# Designing an antibody Fv against a Nitrospinota HTH luxR-type domain

The target, an HTH luxR-type domain-containing protein from Nitrospinota: MKWSEKLSPREIEVCGVLAVGNTDREISQILGISLYTVKTHLRNIYSKTEIKNRTSLAVEILKSKNTQKA

The starting Fv: VH: QVQLVQSGAEVKKPGASVKVSCKASGYTFTKYDIHWVRQAPGQGLEWMGWIYPKSGETNYTQMFQGRVTMTRDTSISTAYMEVSRLRSDDTAVYYCARPIYYDDDDDNIDVWGKGTTVTVSS VL: QSALTQPPSASGSPGQSVTISCTGTSSDVGDLGFVSWYQQHPGKAPKLMIYEDSKRPSGVPDRFSGSKSGNTASLTVSGLQAEDEADYYCSSVDDDDDVVFGGGTKLTVL

Predicted structure:
């Protein structure tokens, strides 16, 4: 099951910025949205993907990019 | 060791200003917000605002708009909070805090300074 | 200024469970909110016990648990110990990135 299939375009964008190692505040700055909005997106992402934490999410994103590239 | 070290106690007269410092160590100062929270004697916690040290962006509670200024010097990993036009009801302990880091690291904790007592009396 | 409502006091005997409530709106506590709980002993800085409704920071024992239903968040302290006697504050972040604290609850261990 692809982790990203349930995600909105904005949630996918958050994932991309998160995967390179940005904090929630850094994501907020990069995307021009409030910290509250970043946290809300992450809550929805964790719920939709059933991934429990940031580190696991980053790993899944990076694995997905490597599989697609390869 | 992550810590926040605050400046010492202050005694001020009404109408003066006070500037409290908060020196961070043990982590990358520019990556996390610093919050300022005060507590009057016998009262609850009151959030004053936050600063993001990398950009210097701030957000102040509406009660303190126009009276509070939060700044930082990234070269010495230090945040500052200044309250102007002090009143007797500004007497409180002022805390700086770094919010919890959002990950599954073993050191996933918030960090607070010990507080700076500011007494405003005539 | 508190927008979150907590009872001013709570009590329990050693070994019992105590629940402290924090009531707000859908945007600060409910489905859209992010609730934290802080413990504060006299003369000390607050210590984060719960964040994002139910998560525990490193070193916080699992006898501290957070939950919410509707617009009310709850902190439950099970297996009550003497050192749990402290003031407890809930807090939330709103959509303007403003933080608000509840008025605090003094927990007494009988």
């Amino acid at each position: 099951m692809k982790w990203s299939e349930k995600l909105s375009p904005r949630e996918i964008e958050v994932c991309g910025v998160l995967a390179v190692g940005n904090t929630d505040r850094e994501i907020s700055q990069i995307l021009g949205i409030s910290l509250y909005t970043v946290k809300t997106h992450l809550r929805n992402i964790y719920s939709k993907t059933e991934i429990k934490n940031r580190t696991s999410l980053a790993v899944e994103i990076l694995k997905s990019k490597n599989t697609q590239k390869a | 060791q992550v810590q926040l070290v605050q400046s010492g106690a202050e005694v001020k007269k009404p109408g003066a200003s006070v500037k409290v410092s908060c020196k961070a160590s043990g982590y990358t100062f520019t990556k996390y917000d610093i919050h300022w929270v005060r507590q009057a004697p016998g009262q609850g916690l009151e959030w004053m605002g936050w600063i993001y040290p990398k950009s210097g962006e701030t957000n102040y509670t509406q009660m303190f708009q126009g009276r509070v200024t939060m700044t930082r010097d990234t070269s010495i990993s230090t945040a500052y909070m200044e309250v102007s036009r002090l009143r007797s009801d500004d007497t409180a302990v002022y805390y700086c805090a770094r919010p919890i880091y959002y990950d599954d690291d073993d050191d996933n904790i918030d960090v607070w300074g010990k507080g700076t007592t500011v007494t405003v009396s005539s | 200024q508190s927008a979150l409502t907590q009872p001013p006091s709570a009590s329990g005997s050693p070994g019992q469970s105590v629940t402290i409530s924090c009531t707000g709106t859908s945007s600060d506590v409910g489905d859209l909110g992010f609730v934290s709980w802080y413990q504060q002993h006299p003369g000390k800085a607050p210590k984060l016990m719960i964040y994002e409704d139910s998560k525990r920071p490193s070193g916080v024992p699992d006898r501290f648990s957070g939950s919410k239903s509707g617009n009310t968040a709850s902190l439950t302290v099970s297996g009550l110990q003497a050192e749990d006697e402290a003031d407890y504050y809930c807090s939330s972040v709103d959509d303007d990135d403003d933080v608000v604290f509840g008025g605090g609850t003094k927990l007494t261990v009988l």

The site is mostly helical, spanning target G21 to Q29, S34 to R43, and R54 and T55, and is rich in basic side chains. Initially VH faces mainly target R25 and Q29, while VL covers the stretch from S34 to R43.

Binder residues are marked VH or VL and numbered sequentially along each chain. All structures and binding changes are computed from modelled interfaces, not measured. Each round is compared with the baseline, the best design so far.

## The surfaces around target R25 and Y36

Round 1 tries VH W50E + VH Y52D + VL F34E + VL D53W, and predicted binding is greatly reduced. The VH aromatics pack against target R25, VL F34 lies across target Y36, K39, T40 and R43, and VL D53 pairs with R43. The variant cannot be placed reliably, and no single replacement can be blamed.

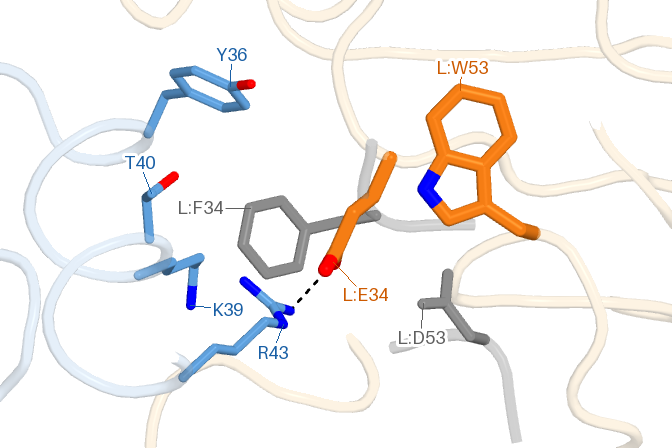
VL F34E + VL D53W near target Y36, K39, T40 and R43, with old side chains gray, new ones orange and target residues blue. In every panel, a dashed line is a polar contact in that particular model; only those that persist from model to model count as bonds in the text.

With VH K31R + VH Y102F + VL D94A + VL D96N in round 2, predicted binding is improved, and all four enter the baseline. VH K31 only grazes the target, whereas arginine forms a salt bridge with target E26 and a hydrogen bond to the G21 backbone. The other positions make little contact before or after. Arginine is a plausible contributor, but is not isolated here.

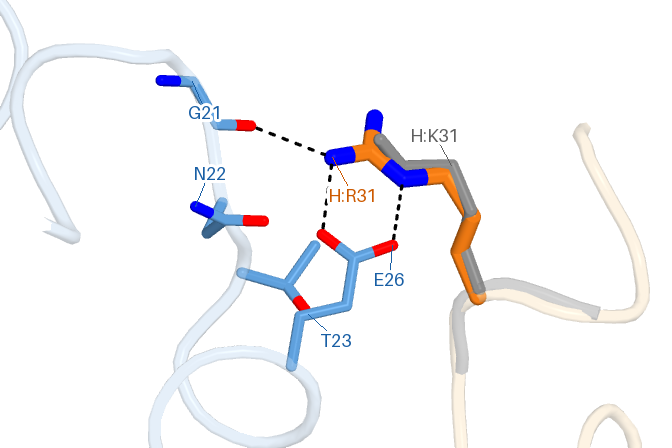
VH K31R near target G21, N22, T23 and E26.

Round 3, VH R31W + VH S55Q + VL F34Q + VL D97L, greatly reduces predicted binding. No dependable pose emerges. The set removes the charge facing target E26, the VL F34 ring, and the carboxylate that hydrogen-bonds to the backbone of target L35 and Y36. Any of these could matter.

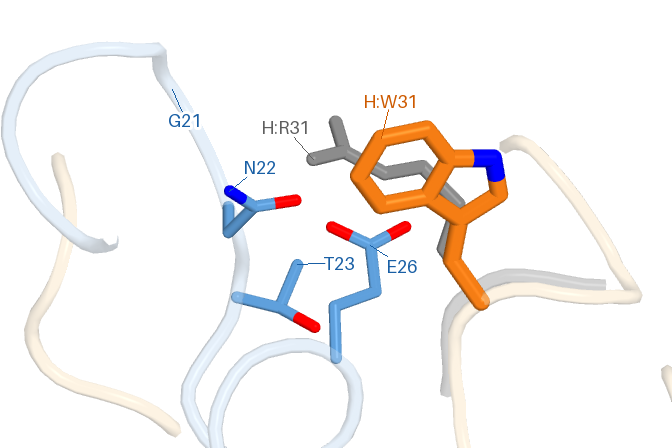
VH R31W overlaid near target G21, N22, T23 and E26.

In round 4, VH Y32H + VH D33E + VH W50I + VL F34T leaves predicted binding greatly reduced and the pose unresolved. Glutamate keeps the charge that pairs VH D33 with target R25, but lengthens its reach. The other replacements shrink or remove aromatic rings that rest on target T23, R25 and the Y36 patch.

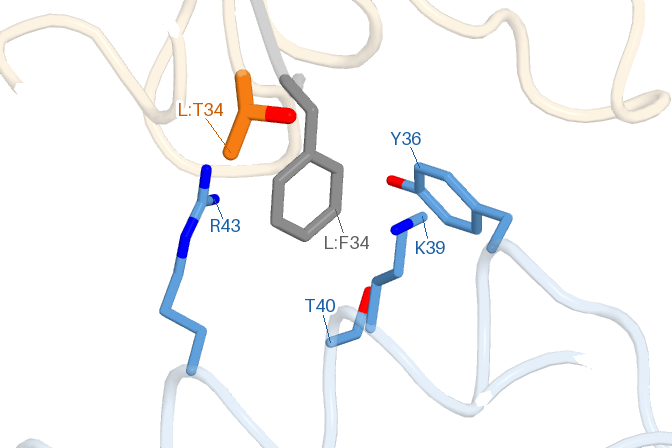
VL F34T overlaid near target Y36, K39, T40 and R43.

## The VL loops beside target Y36 and R43

Round 5 brings VL G30R + VL D31G, which improves predicted binding and is carried forward. Neither new residue holds a steady contact, and the backbone hydrogen bond from VL D31 to target R43 disappears. Nearby, VL L32 and G33 lose backbone bonds, while VL E52 and D95 gain them with target R43 and S34, respectively. The benefit may come indirectly, from the loops resettling.

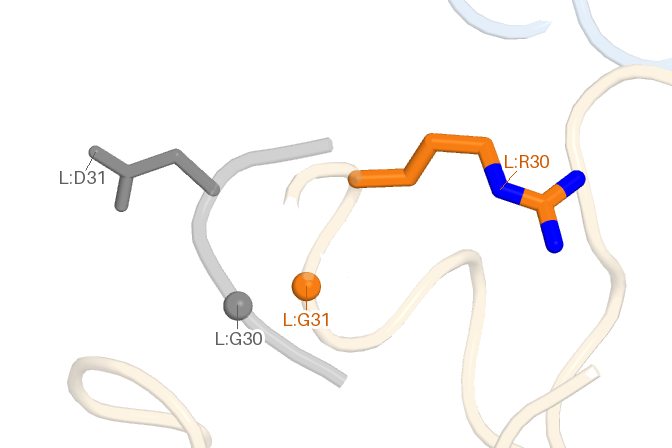
VL G30R + VL D31G in overlay, with no target residue close enough to draw.

Round 6 tests VL F34D alone, and predicted binding is greatly reduced. The model finds no reliable pose without the ring spanning target Y36, K39, T40 and R43. Despite the positive charges nearby, this patch seems to need a broad nonpolar face, which also fits the earlier variants with glutamate, glutamine and threonine.

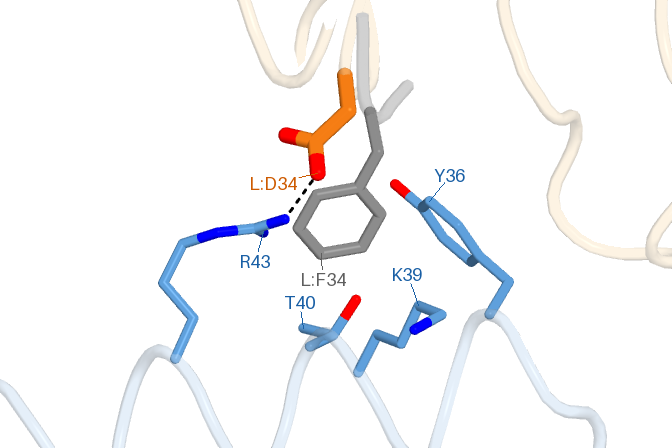
VL F34D near target Y36, K39, T40 and R43.

For VL V93L in round 7, predicted binding is improved. Valine just brushes target Y36, while leucine packs against L35, Y36 and K39. One extra carbon apparently lets it reach a surface suited to a hydrophobic side chain. VL L93 joins the baseline.

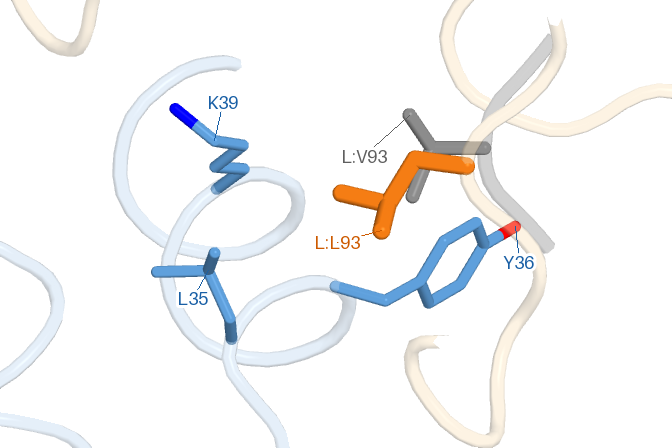
VL V93L near target L35, Y36 and K39.

## The VH loops facing target G21 to Q29

Round 8 makes VH F102I, with predicted binding essentially unchanged. By now the phenylalanine rests on target T23 and R54, and isoleucine keeps no steady contact, so that packing appears to add little. The baseline retains phenylalanine.

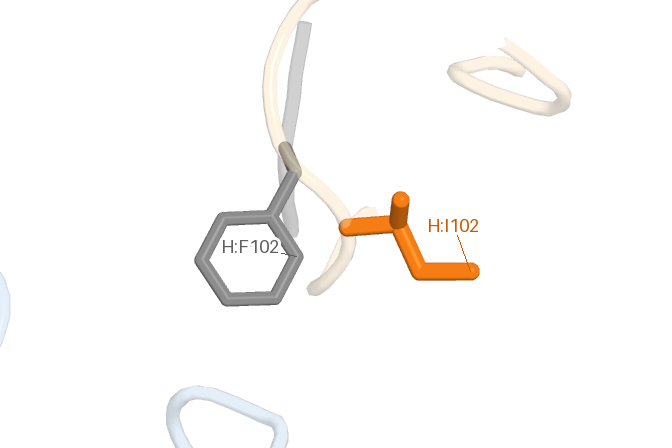
VH F102I in overlay, with no target residue close enough to draw.

VH R31A + VH Y32L + VH I100N + VH F102L, in round 9, greatly reduces predicted binding and yields no trustworthy pose. VH Y32 and I100 touch the target only lightly, and round 8 suggests the VH F102 ring is dispensable. Losing the arginine's bonds to target G21 and E26 is therefore the leading suspect, though unproven.

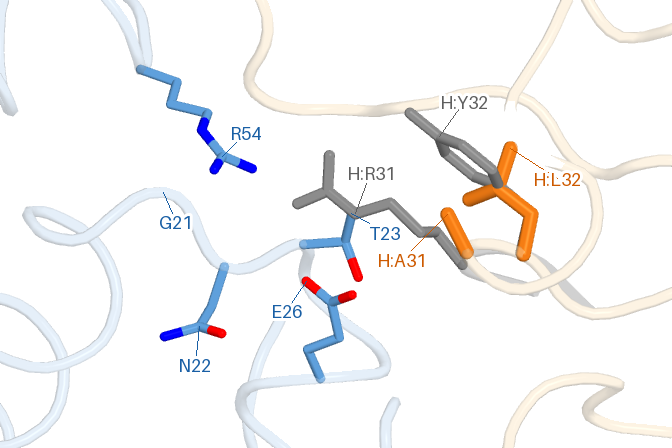
VH R31A + VH Y32L overlaid near target G21, N22, T23, E26 and R54.

After VH D33S in round 10, predicted binding is greatly reduced. Neutral serine cannot reproduce the salt bridge to target R25, and the model no longer settles on a pose. This lone replacement suggests that the charge pair anchors VH.

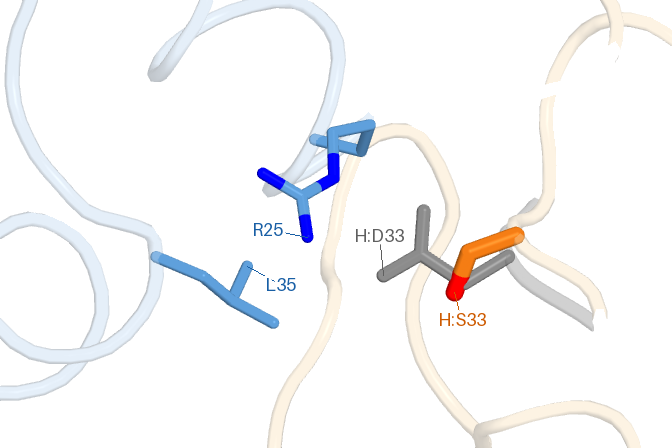
VH D33S overlaid near target R25 and L35.

Round 11 combines VH R31Q + VH Y52W, and predicted binding is reduced. The pose shifts, with glutamine hydrogen-bonding to target E26 and T23, and tryptophan adding E26 to the tyrosine's packing on R25 and Q29. These neutral contacts may not make up for the lost salt bridge, although the two effects cannot be separated.

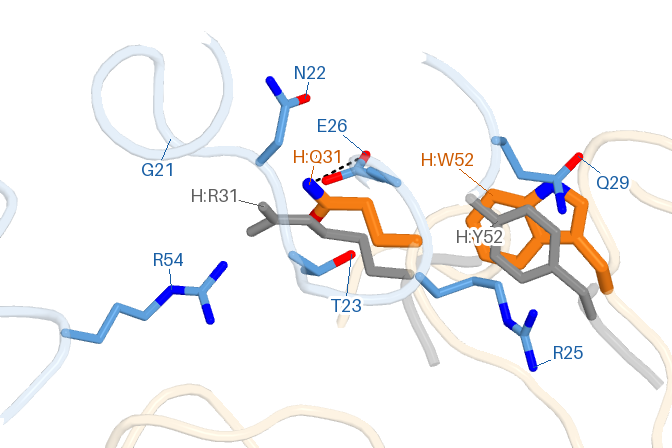
VH R31Q + VH Y52W near target G21, N22, T23, R25, E26, Q29 and R54.

## CDR-L3 and contacts across both chains

Round 12 introduces VL D97G, which greatly reduces predicted binding. Aspartate packs on target S34 and L35 and hydrogen-bonds to the L35 and Y36 backbone, whereas glycine makes only a backbone bond to T37. As the pose shifts, VL F34 leaves target Y36 and VH E57 releases Q29. The carboxylate probably helps hold both chains in register.

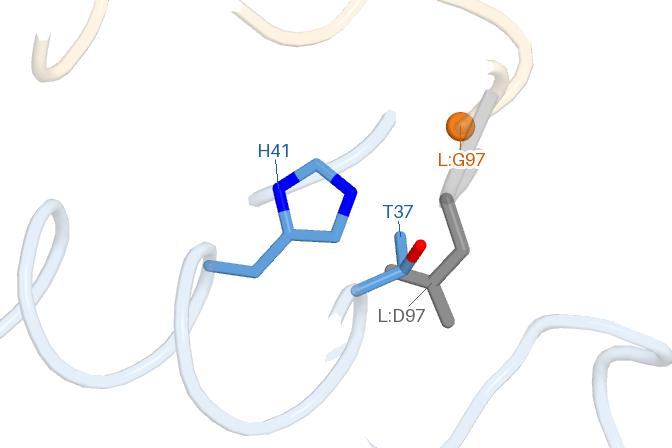
VL D97G in overlay near target T37 and H41.

Round 13 is VH S55D + VH I109T + VL P57A + VL L93V, and predicted binding is greatly reduced. VH D55 gains a hydrogen bond to target Q29, but VH E57 loses its own. VH 109 and VL 57 stay clear of the target. Valine surrenders the packing won in round 7, which likely explains part of the decline.

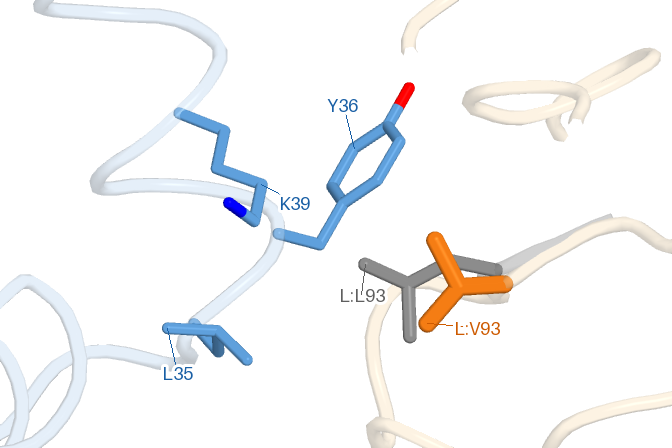
VL L93V near target L35, Y36 and K39.

With VL G33P + VL D97S in round 14, predicted binding is greatly reduced. In a shifted pose, proline meets target R43 and serine meets T40, but the bonds to the L35 and Y36 backbone are gone. VH W50 also comes off target R25. This echoes round 12, though proline may share responsibility.

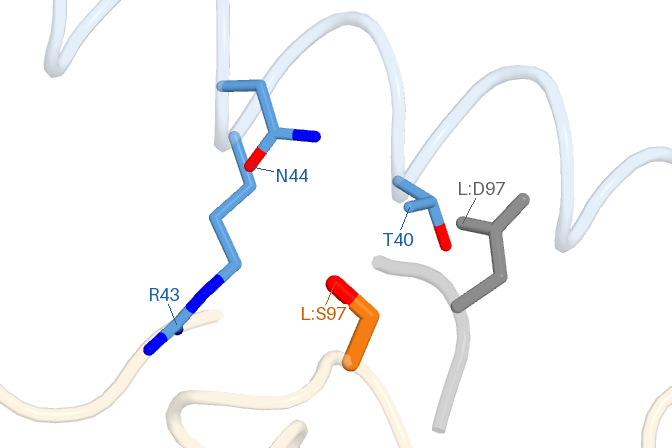
VL D97S in overlay near target T40, R43 and N44.

Round 15 makes the charge reversal VH R31D, greatly reducing predicted binding. The Fv adopts a different pose, trading the bonds to target G21 and E26 for a backbone hydrogen bond to R25. A short acid cannot stand in for arginine here and is probably repelled by E26.

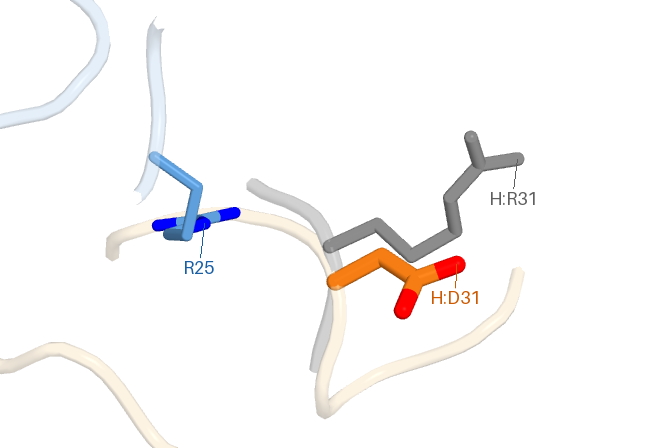
VH R31D in overlay near target R25.

Round 16 restores starting residues through VH R31K + VH F102Y + VL L93V + VL A94D, and predicted binding is greatly reduced. Lysine only packs on target T23, while VH K54 takes up a salt bridge with E26. Tyrosine and valine make looser contact than the residues they replace, and VL 94 remains marginal. Positive charge alone may not suffice at VH 31, but the other reversions cloud that reading.

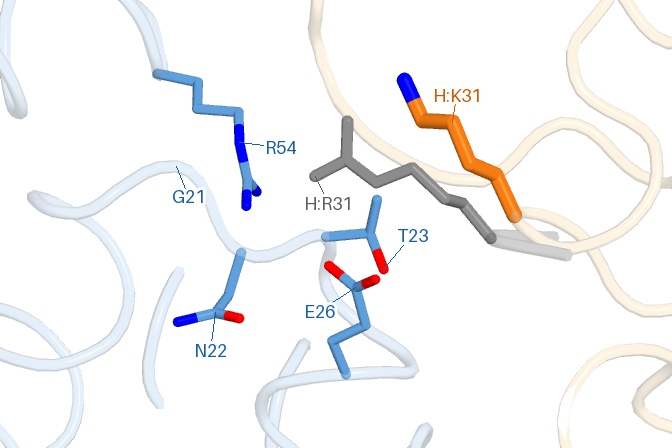
VH R31K near target G21, N22, T23, E26 and R54.

In round 17, VH Y32H + VL G33I + VL E52H + VL A94F reduces predicted binding. Isoleucine adds packing on target Y36 and R43, while VH 32 and VL 94 make little contact either way. Histidine at VL 52 escapes the like charge of target D24, but loses the salt bridge to K39 and the backbone bond to R43, plausibly the greater cost.

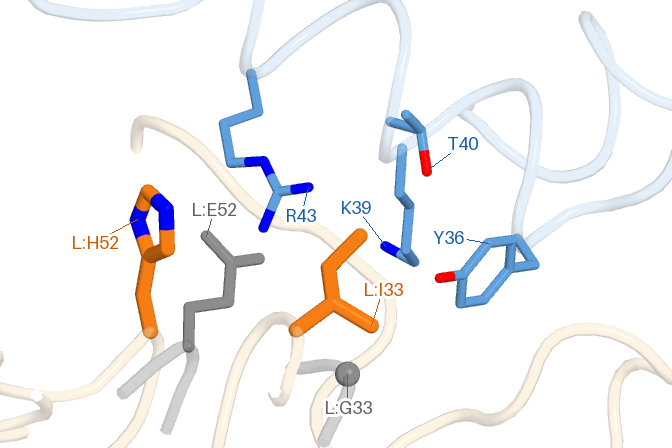
VL G33I + VL E52H in overlay near target Y36, K39, T40 and R43.

## What the target wants

The best design is the round 7 baseline, carrying VH K31R + VH Y102F + VL G30R + VL D31G + VL V93L + VL D94A + VL D96N. Its predicted binding is greatly improved over the start, with moderate confidence in the modelled interface.

Its sequence: VH: QVQLVQSGAEVKKPGASVKVSCKASGYTFTRYDIHWVRQAPGQGLEWMGWIYPKSGETNYTQMFQGRVTMTRDTSISTAYMEVSRLRSDDTAVYYCARPIYFDDDDDNIDVWGKGTTVTVSS VL: QSALTQPPSASGSPGQSVTISCTGTSSDVRGLGFVSWYQQHPGKAPKLMIYEDSKRPSGVPDRFSGSKSGNTASLTVSGLQAEDEADYYCSSLADNDDVVFGGGTKLTVL

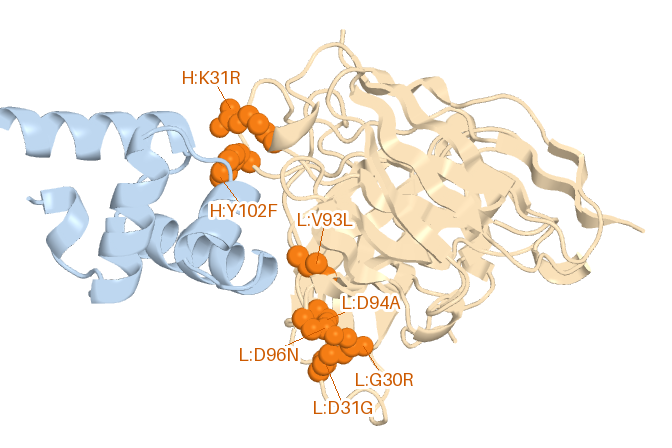
The final complex, with the target pale blue, the binder pale orange and side chains that differ from the start as orange spheres.

On VH, the predictions favor arginine at 31 for target E26 and G21, and aspartate at 33 for R25. On VL, they favor phenylalanine at 34 across target Y36, K39, T40 and R43, leucine at 93 against L35, Y36 and K39, and aspartate at 97 for the L35 and Y36 backbone. The aromatics at VH 50 and 52 and the acids at VL 52 and 53 also look worth keeping, though they are only replaced in groups. VH 102 tolerates isoleucine.

The predictions argue against polar residues at VL 34, an acid at VH 31, shortening VL L93, and removing the carboxylate at VH 33 or VL 97. Basic as the site is, they favor acids with a specific partner and nonpolar side chains on the surface around target Y36.